Antibody variants against a LysR-family transcriptional regulator

The target was a LysR-family transcriptional regulator from Enterobacterales, possibly a single domain of it: MSKDKAITLESLRVMDAIDRRGSFAAAADELNRVPSALSYTMQKLEEDLDVVLFDRSGHRTKFTNVGRMLLERGRILLEAADKLTSDAEALARGLGATYYDCV

The starting antibody Fv had these heavy (HC) and light (LC) chains, each numbered sequentially: VH: QVQLQQSGPRLVRPSQTLSLTCAISGDSISSSSLRWSWIRQSPSRGLEWLGRTSYNSRFLNDYAVSVKSRITVNPDTSRNQFTLQLNSVTPEDTALYYCARVRIKLFEPMYAFDYWGQGTLVTVSS VL: QSALTQPASVSGSPGQSITISCTGTSSDVEGLYFLSWYQQHPDKAPKVLLYEATKRASGVSSRFSGSKSGNTASLTISGLQAEDQADYHCSSYARSPTWVFGGGTKLTVL

Here is the predicted structure of the unmutated complex.
Amino acid sequence: MSKDKAITLESLRVMDAIDRRGSFAAAADELNRVPSALSYTMQKLEEDLDVVLFDRSGHRTKFTNVGRMLLERGRILLEAADKLTSDAEALARGLGATYYDCV
Amino acid sequence: QVQLQQSGPRLVRPSQTLSLTCAISGDSISSSSLRWSWIRQSPSRGLEWLGRTSYNSRFLNDYAVSVKSRITVNPDTSRNQFTLQLNSVTPEDTALYYCARVRIKLFEPMYAFDYWGQGTLVTVSS
Amino acid sequence: QSALTQPASVSGSPGQSITISCTGTSSDVEGLYFLSWYQQHPDKAPKVLLYEATKRASGVSSRFSGSKSGNTASLTISGLQAEDQADYHCSSYARSPTWVFGGGTKLTVL
């Protein structure tokens, strides 16, 4: 598989929801998905990057250090994507785009 | 110039709540690239990270396991500050308390505390 | 028990080089990829020296350098000066969104 397509906005949103909700099941409920779909998305991301993103040694789902890094920097990408969407919607309504900061 | 200015009482009785404030100038508490932490220092335990607040569409909080049941970090966007609340304190919570910043940019992340408040020594005793 | 272990003290003479170690346990910090170093003078807040084990923070003298091998990171101070007398702390972003600190090392300049 090409490494060029490993990270998607969807995969980052799944990681964000898992972190905020504390479980795959609660994240799936928030995203209107079944838990197995989230598990598949995360397993494919781990495969494509050839990393381990989750520490499953305990009863609770926890991110590894790689997973935490990807989540934290991934949230910046998600915010930029949301800003881009908002600006496009505003421009379509004649409100004009606002400056955004993706640093 | 980024500055973190701390305030709050220096003496707290056992079983009460320790409350400290960190006021931010030169930055925004709601910047998504910044993380805002409380850290304390004592002779017996050295430096100890307590928790943080961070903004990403909403404020998210993370806490050290050792204090998770007692700690709250509250951001206040209108005053550009954040507070530490530590409930049910004992003399073992006597320490020098710091607030500190981490900046995580997408392409230039810095996993380190690059700005610190001046420190507030809090004594817990009768 | 700290996940990062430092010697309690080190000493050196002006002009010498000294090295302070920071060793991670295998259970808490993965390869010390997020390790940082701080200098703390008496009655002052810590000041960041290095991050990612080897990168100097802005404004930090090139006399301060870092390295890592396995689970041990090292801070080296070359051309030791009297004002280098301070406490030195290592820290790492750890599993989950937590930070851990070493116990600190007191550097005495003789």
């Amino acid at each position: 598989m090409s490494k060029d397509k490993a990270i998607t906005l969807e995969s980052l949103r799944v990681m964000d929801a898992i972190d905020r909700r504390g479980s795959f099941a609660a994240a799936a409920d928030e995203l209107n998905r079944v838990p197995s779909a989230l598990s598949y998305t995360m397993q494919k991301l781990e495969e494509d990057l050839d990393v381990v993103l989750f520490d499953r040694s305990g009863h609770r789902t926890k991110f590894t250090n790689v997973g935490r890094m990807l989540l934290e920097r991934g949230r910046i990408l998600l915010e930029a994507a949301d800003k881009l969407t908002s600006d496009a919607e505003a421009l379509a309504r004649g409100l004009g785009a606002t400056y955004y900061d993706c640093v | 110039q980024v500055q973190l200015q701390q305030s709050g009482p220096r003496l707290v009785r056992p079983s009460q709540t320790l409350s400290l404030t960190c006021a931010i100038s030169g930055d925004s508490i709601s910047s998504s690239s910044l993380r805002w932490s409380w850290i304390r220092q004592s002779p017996s335990r050295g430096l100890e990270w307590l928790g943080r607040t961070s903004y990403n569409s909403r404020f998210l909080n993370d806490y050290a396991v050792s204090v998770k049941s007692r700690i709250t970090v509250n951001p206040d966007t209108s005053r550009n500050q954040f507070t530490l609340q530590l409930n049910s304190v004992t003399p073992e919570d006597t320490a020098l308390y710091y607030c500190a910043r981490v900046r995580i940019k997408l392409f230039e992340p810095m996993y380190a505390f690059d700005y610190w408040g001046q420190g507030t020594l809090v004594t817990v005793s009768s | 028990q700290s996940a990062l272990t430092q010697p309690a003290s080190v000493s050196g003479s002006p002009g010498q080089s000294i090295t302070i170690s920071c060793t991670g346990t295998s259970s808490d910090v993965e390869g010390l990829y997020f390790l940082s170093w701080y200098q703390q003078h008496p009655d002052k807040a810590p000041k960041v020296l290095l991050y990612e084990a080897t990168k100097r923070a802005s404004g930090v003298s090139s006399r301060f350098s870092g390295s890592k091998s396995g689970n041990t990171a090292s801070l080296t101070i070359s051309g030791l000066q009297a004002e280098d007398q301070a406490d030195y702390h290592c820290s790492s972003y750890a599993r989950s969104p937590t930070w851990v600190f070493g116990g600190g090392t007191k550097l005495t300049v003789l």

All structures and binding effects here were computed rather than measured, so they may be mistaken.

The first mutant, HC R52V, was predicted to weaken binding relative to the starting design. In CDR-H2, the arginine had formed a salt bridge with target E72, although it also lay near the positive charge of target R68. Valine is short and uncharged and cannot make that bridge, a plausible reason for the loss. The mutant could not be placed on the target with confidence, so its own contacts were unknown.

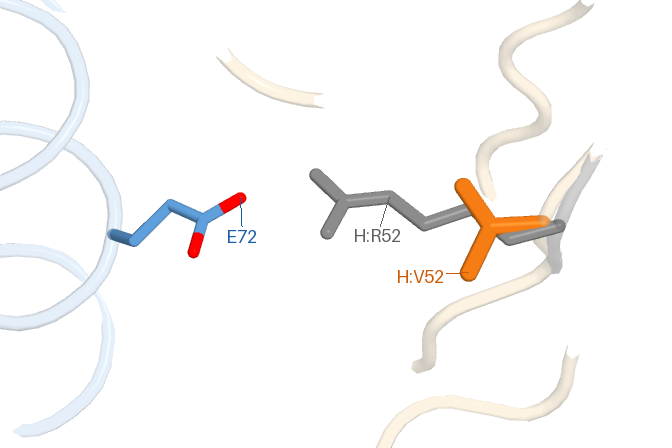
HC R52V overlaid on the starting design's pose near target E72, with the old side chain in gray, the new one in orange and the target in blue. Only one of the repeated predictions is pictured each time, with dashes for its possible hydrogen bonds; the description keeps to bonds found in a majority of the models.

With LC S96K, in CDR-L3, predicted affinity decreased. The serine had only grazed target K62. A lysine there might have been repelled by that residue, but with no reliable pose for the mutant, this remained a guess. The starting design stayed the incumbent.

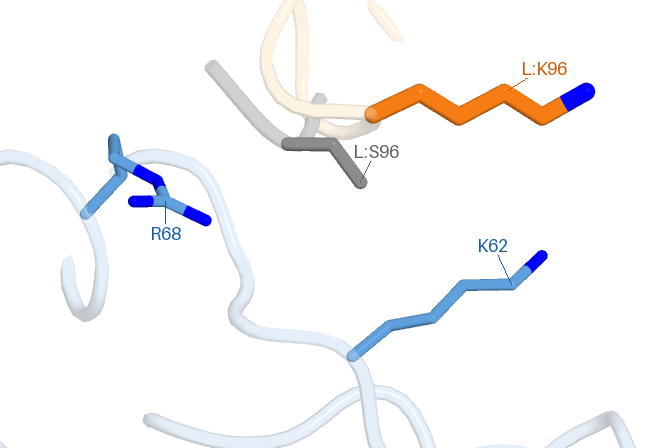
LC S96K with target K62 and R68.

HC K105G/LC R95S improved predicted binding and became the incumbent. In CDR-H3, the lysine had just brushed target R73 and I76, whereas the glycine hydrogen-bonded to R73 through its backbone. In CDR-L3, the serine gave up the arginine's salt bridge with target D55 but kept the backbone hydrogen bond to target N65, added one to R68 and settled against T64 and N65.

Elsewhere, HC L106 gained packing against target I76, and LC D28 formed a salt bridge with target K62. HC R52 no longer sat close to target R68, and HC L60 lost its packing against target R20. Removing long, positive side chains may have let the loops fit better against an arginine-rich surface, though neither substitution was tested alone and neither could take the credit.

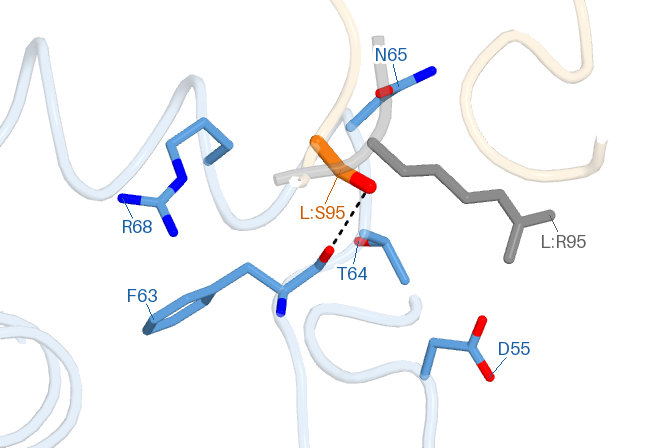
LC R95S with target D55, F63, T64, N65 and R68.

Predicted affinity increased with HC N56Y, which was carried forward. The CDR-H2 asparagine had rested against target R75, and the tyrosine kept that contact while reaching target D16 and E79. An aromatic ring offers a broad face to the carbon portions of charged side chains, so it probably covered this helical patch more fully.

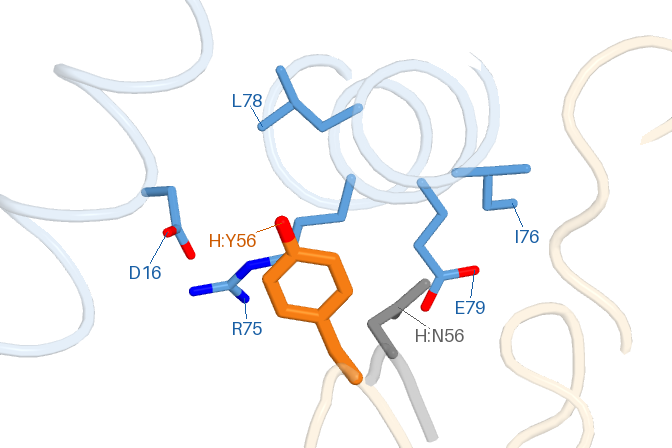
HC N56Y among target D16, R75, I76, L78 and E79.

LC P97Q was predicted to weaken binding greatly. The CDR-L3 proline had packed against target R68. Glutamine traded that contact for a hydrogen bond to target D19, and a salt bridge appeared between HC R35 and target E72. The new polar contacts apparently did not make up for the proline, whose rigid ring may also have held the loop in shape.

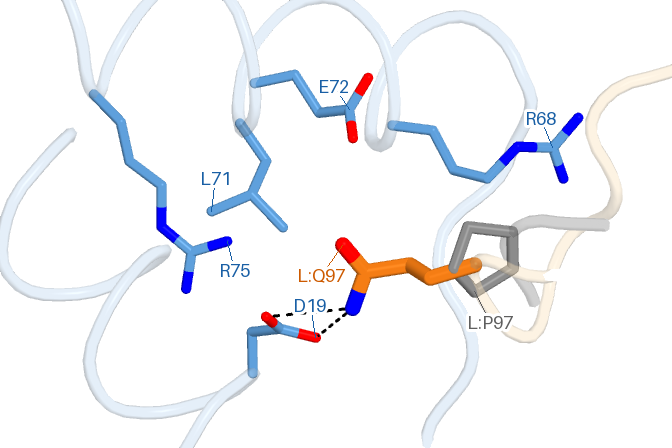
LC P97Q with target D19, R68, L71, E72 and R75.

Predicted binding was reduced by HC R52T. The incumbent's arginine paired with target E72, while threonine made no lasting contact with the target. Threonine is polar, unlike the valine tried earlier, but polarity alone seemed a poor replacement for reach and positive charge.

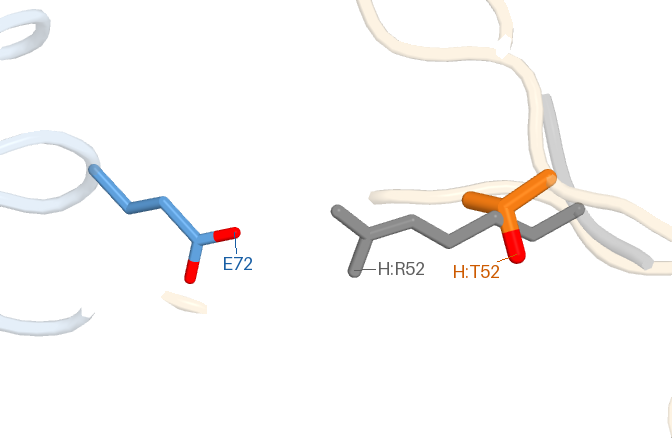
HC R52T beside target E72.

For HC Y56H, predicted affinity decreased. Histidine still lay against target R75 but lost the tyrosine's packing with target D16 and E79, leaving the same footprint as the original asparagine. This suggested that a ring alone was not enough and that the size of the tyrosine mattered.

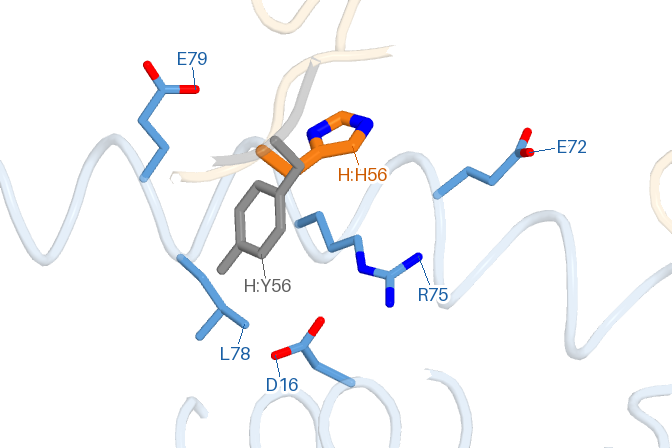
HC Y56H with target D16, E72, R75, L78 and E79.

HC L106Y, in CDR-H3, sharply reduced predicted binding. Both residues packed against target R73, I76 and L77. The hydrogen bonding differed: leucine had used its own backbone to bond to R73, whereas tyrosine bonded to the backbone of R73. The bulkier side chain may have shifted the loop on this partly hydrophobic patch, but such similar contacts did not fully explain so large a loss.

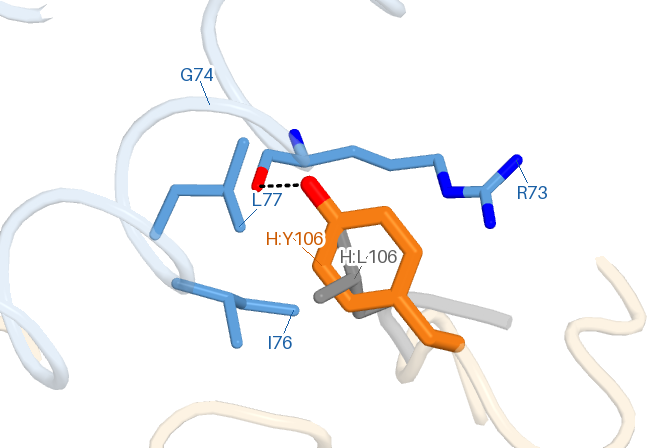
HC L106Y against target R73, G74, I76 and L77.

The mutant HC V102M was predicted to weaken binding. Neither residue at this CDR-H3 position made steady contact with the target, so the effect was probably indirect. In the mutant, LC Y93 lost its packing and hydrogen bond with target E72, instead leaning on target N65 and bonding to R68. The longer methionine may have disturbed how the neighboring loops fitted together.

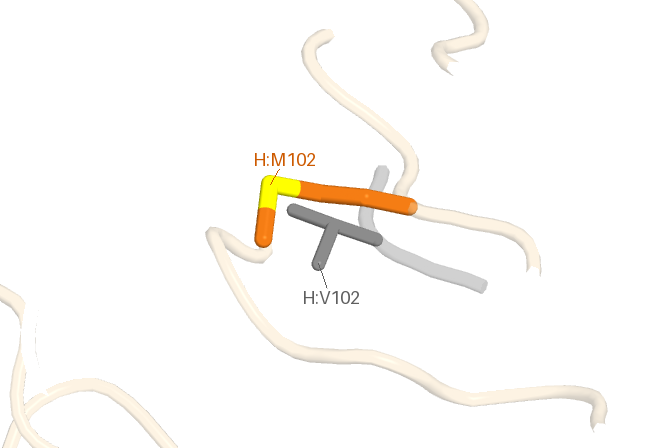
HC V102M, with no target residue near enough to be drawn.

A large decrease in predicted affinity followed HC S32R. The CDR-H1 serine had hydrogen-bonded to target E79, and the arginine packed against the same glutamate and formed a salt bridge with it. On contacts alone this looked like a gain, so they did not account for the result. One possibility was that confining a long, flexible side chain where a small one already fitted cost more than the bridge returned.

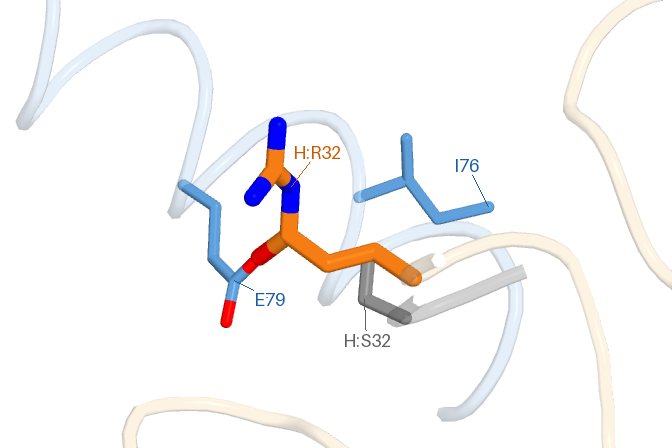
HC S32R with target I76 and E79.

HC R52G reduced predicted binding. Glycine lost the salt bridge to target E72 and made no stable contact in its place, although HC Y111 gained packing against target R73. Valine, threonine and glycine had now all fallen short of arginine, which pointed to the charge pair as the useful feature of this position.

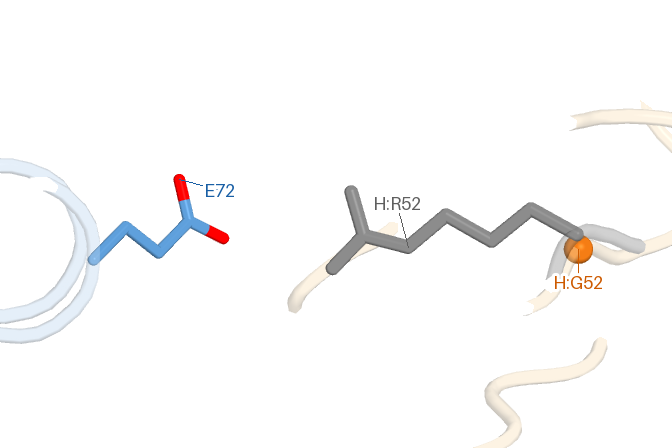
HC R52G near target E72.

With HC Y111D, predicted affinity decreased steeply. The CDR-H3 tyrosine had only skimmed target M69, E72 and R73, while the aspartate formed a salt bridge with R73. HC R35 also paired with target E72 and HC I104 packed against target I76, but the backbone hydrogen bond from HC L106 to target R73 disappeared. The aspartate may have drawn R73 away from that bond, or the ring may have supported the loop more than its light contacts implied.

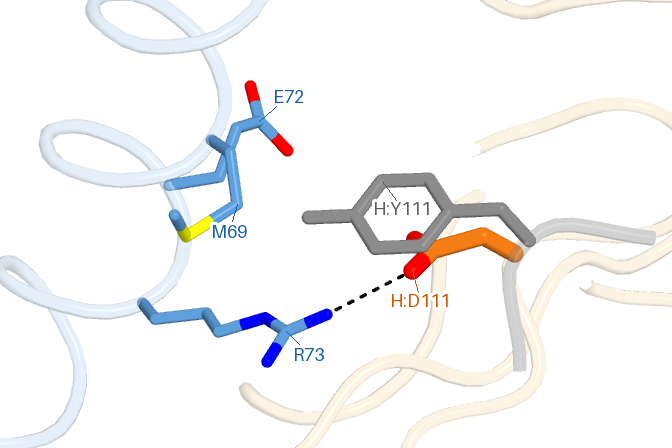
HC Y111D with target M69, E72 and R73.

LC A94T was predicted to strengthen binding, and it joined the incumbent. The CDR-L3 alanine had made glancing contact with target N65, and the threonine touched N65 and R68 just as lightly. So small a change did little to explain the gain, though the branched side chain might have steadied the loop.

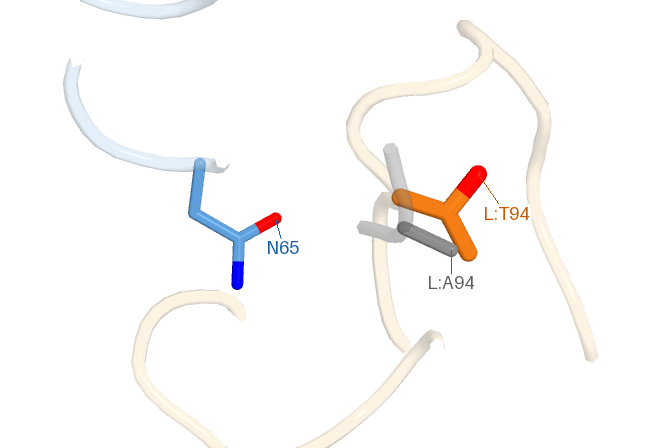
LC A94T beside target N65.

Predicted binding was essentially unchanged by HC R58Q/LC T94R, so the incumbent stayed. The CDR-H2 glutamine removed a positive charge from the vicinity of target R20, while the LC arginine lost the threonine's faint contacts with target N65 and R68. Neither new residue engaged the target steadily. Elsewhere, HC Y56 regained packing against target E79, which the latest incumbent's model lacked, and HC Y111 hydrogen-bonded to target E72. The substitutions could each have been neutral or could have offset one another.

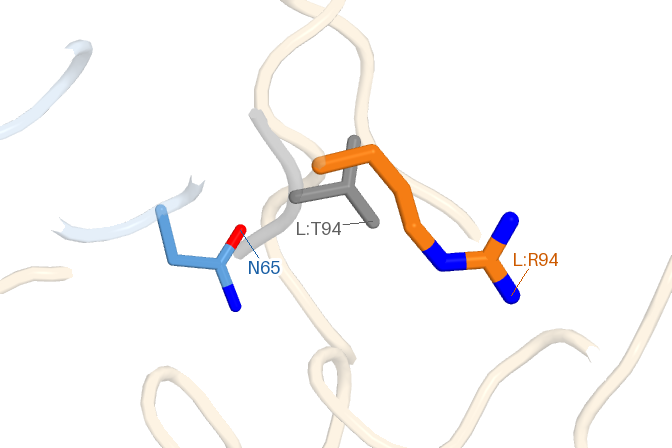
LC T94R with target N65.

HC S33T/HC F107L left predicted affinity about where it was and was not kept. In CDR-H1, threonine turned the serine's marginal contact with target I76 into closer packing. In CDR-H3, leucine only brushed target R73, as phenylalanine had. Both substitutions broadly preserved side-chain character, which may be why the pair was tolerated.

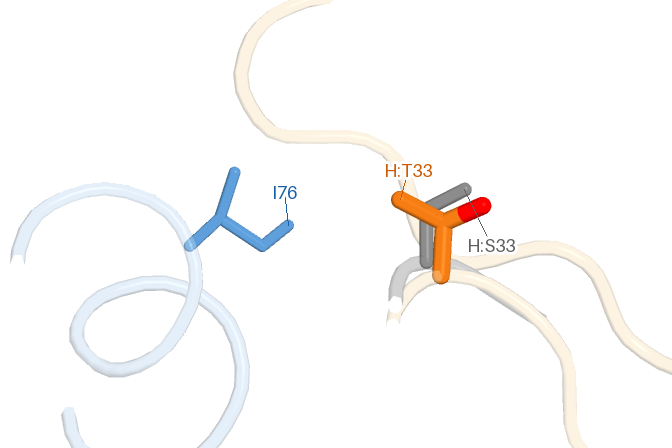
HC S33T next to target I76.

The best design overall carried HC N56Y/HC K105G/LC A94T/LC R95S. Its predicted binding was greatly improved over the start, and its interface was modeled with moderate confidence.

Its sequences were: VH: QVQLQQSGPRLVRPSQTLSLTCAISGDSISSSSLRWSWIRQSPSRGLEWLGRTSYYSRFLNDYAVSVKSRITVNPDTSRNQFTLQLNSVTPEDTALYYCARVRIGLFEPMYAFDYWGQGTLVTVSS VL: QSALTQPASVSGSPGQSITISCTGTSSDVEGLYFLSWYQQHPDKAPKVLLYEATKRASGVSSRFSGSKSGNTASLTISGLQAEDQADYHCSSYTSSPTWVFGGGTKLTVL

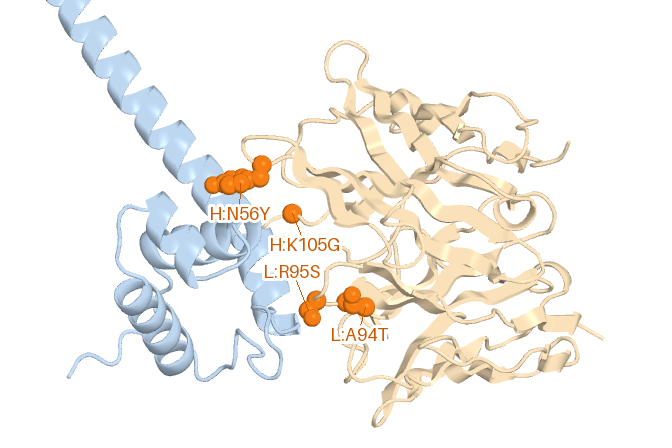
The whole final complex, with the target in pale blue, the binder in pale orange and the side chains that differ from the start as orange spheres.

The predictions favored a binder that fitted closely along the target's helical stretch from N65 to E79. In CDR-H2, they preferred a long, positive arginine at HC 52 to pair with target E72, and a large aromatic tyrosine at HC 56, which in the final model covered target D16, R75 and L78. A small serine at HC 32 suited the hydrogen bond to target E79. In CDR-H3, they favored leucine at HC 106, with its side chain on target I76 and L77 and its backbone bonded to R73, along with valine at HC 102 and tyrosine at HC 111.

On the light chain, proline was preferred at LC 97, against target R68, and threonine did better than alanine at LC 94. The aromatic LC F34 lay on target N65 and M69, and LC Y93 on target R68 and E72, though neither was varied. Glycine at HC 105 and serine at LC 95 were favored as a pair, with the serine nestled against target F63 through N65.

The predictions argued against shortening HC R52, shrinking HC Y56, replacing LC P97, putting lysine at LC 96 or adding bulk at HC 32, 102 or 106. They also gave reason to distrust a new polar contact on this highly charged surface: HC S32R, HC Y111D and LC P97Q each made a new salt bridge or hydrogen bond, and each was predicted to bind far more weakly.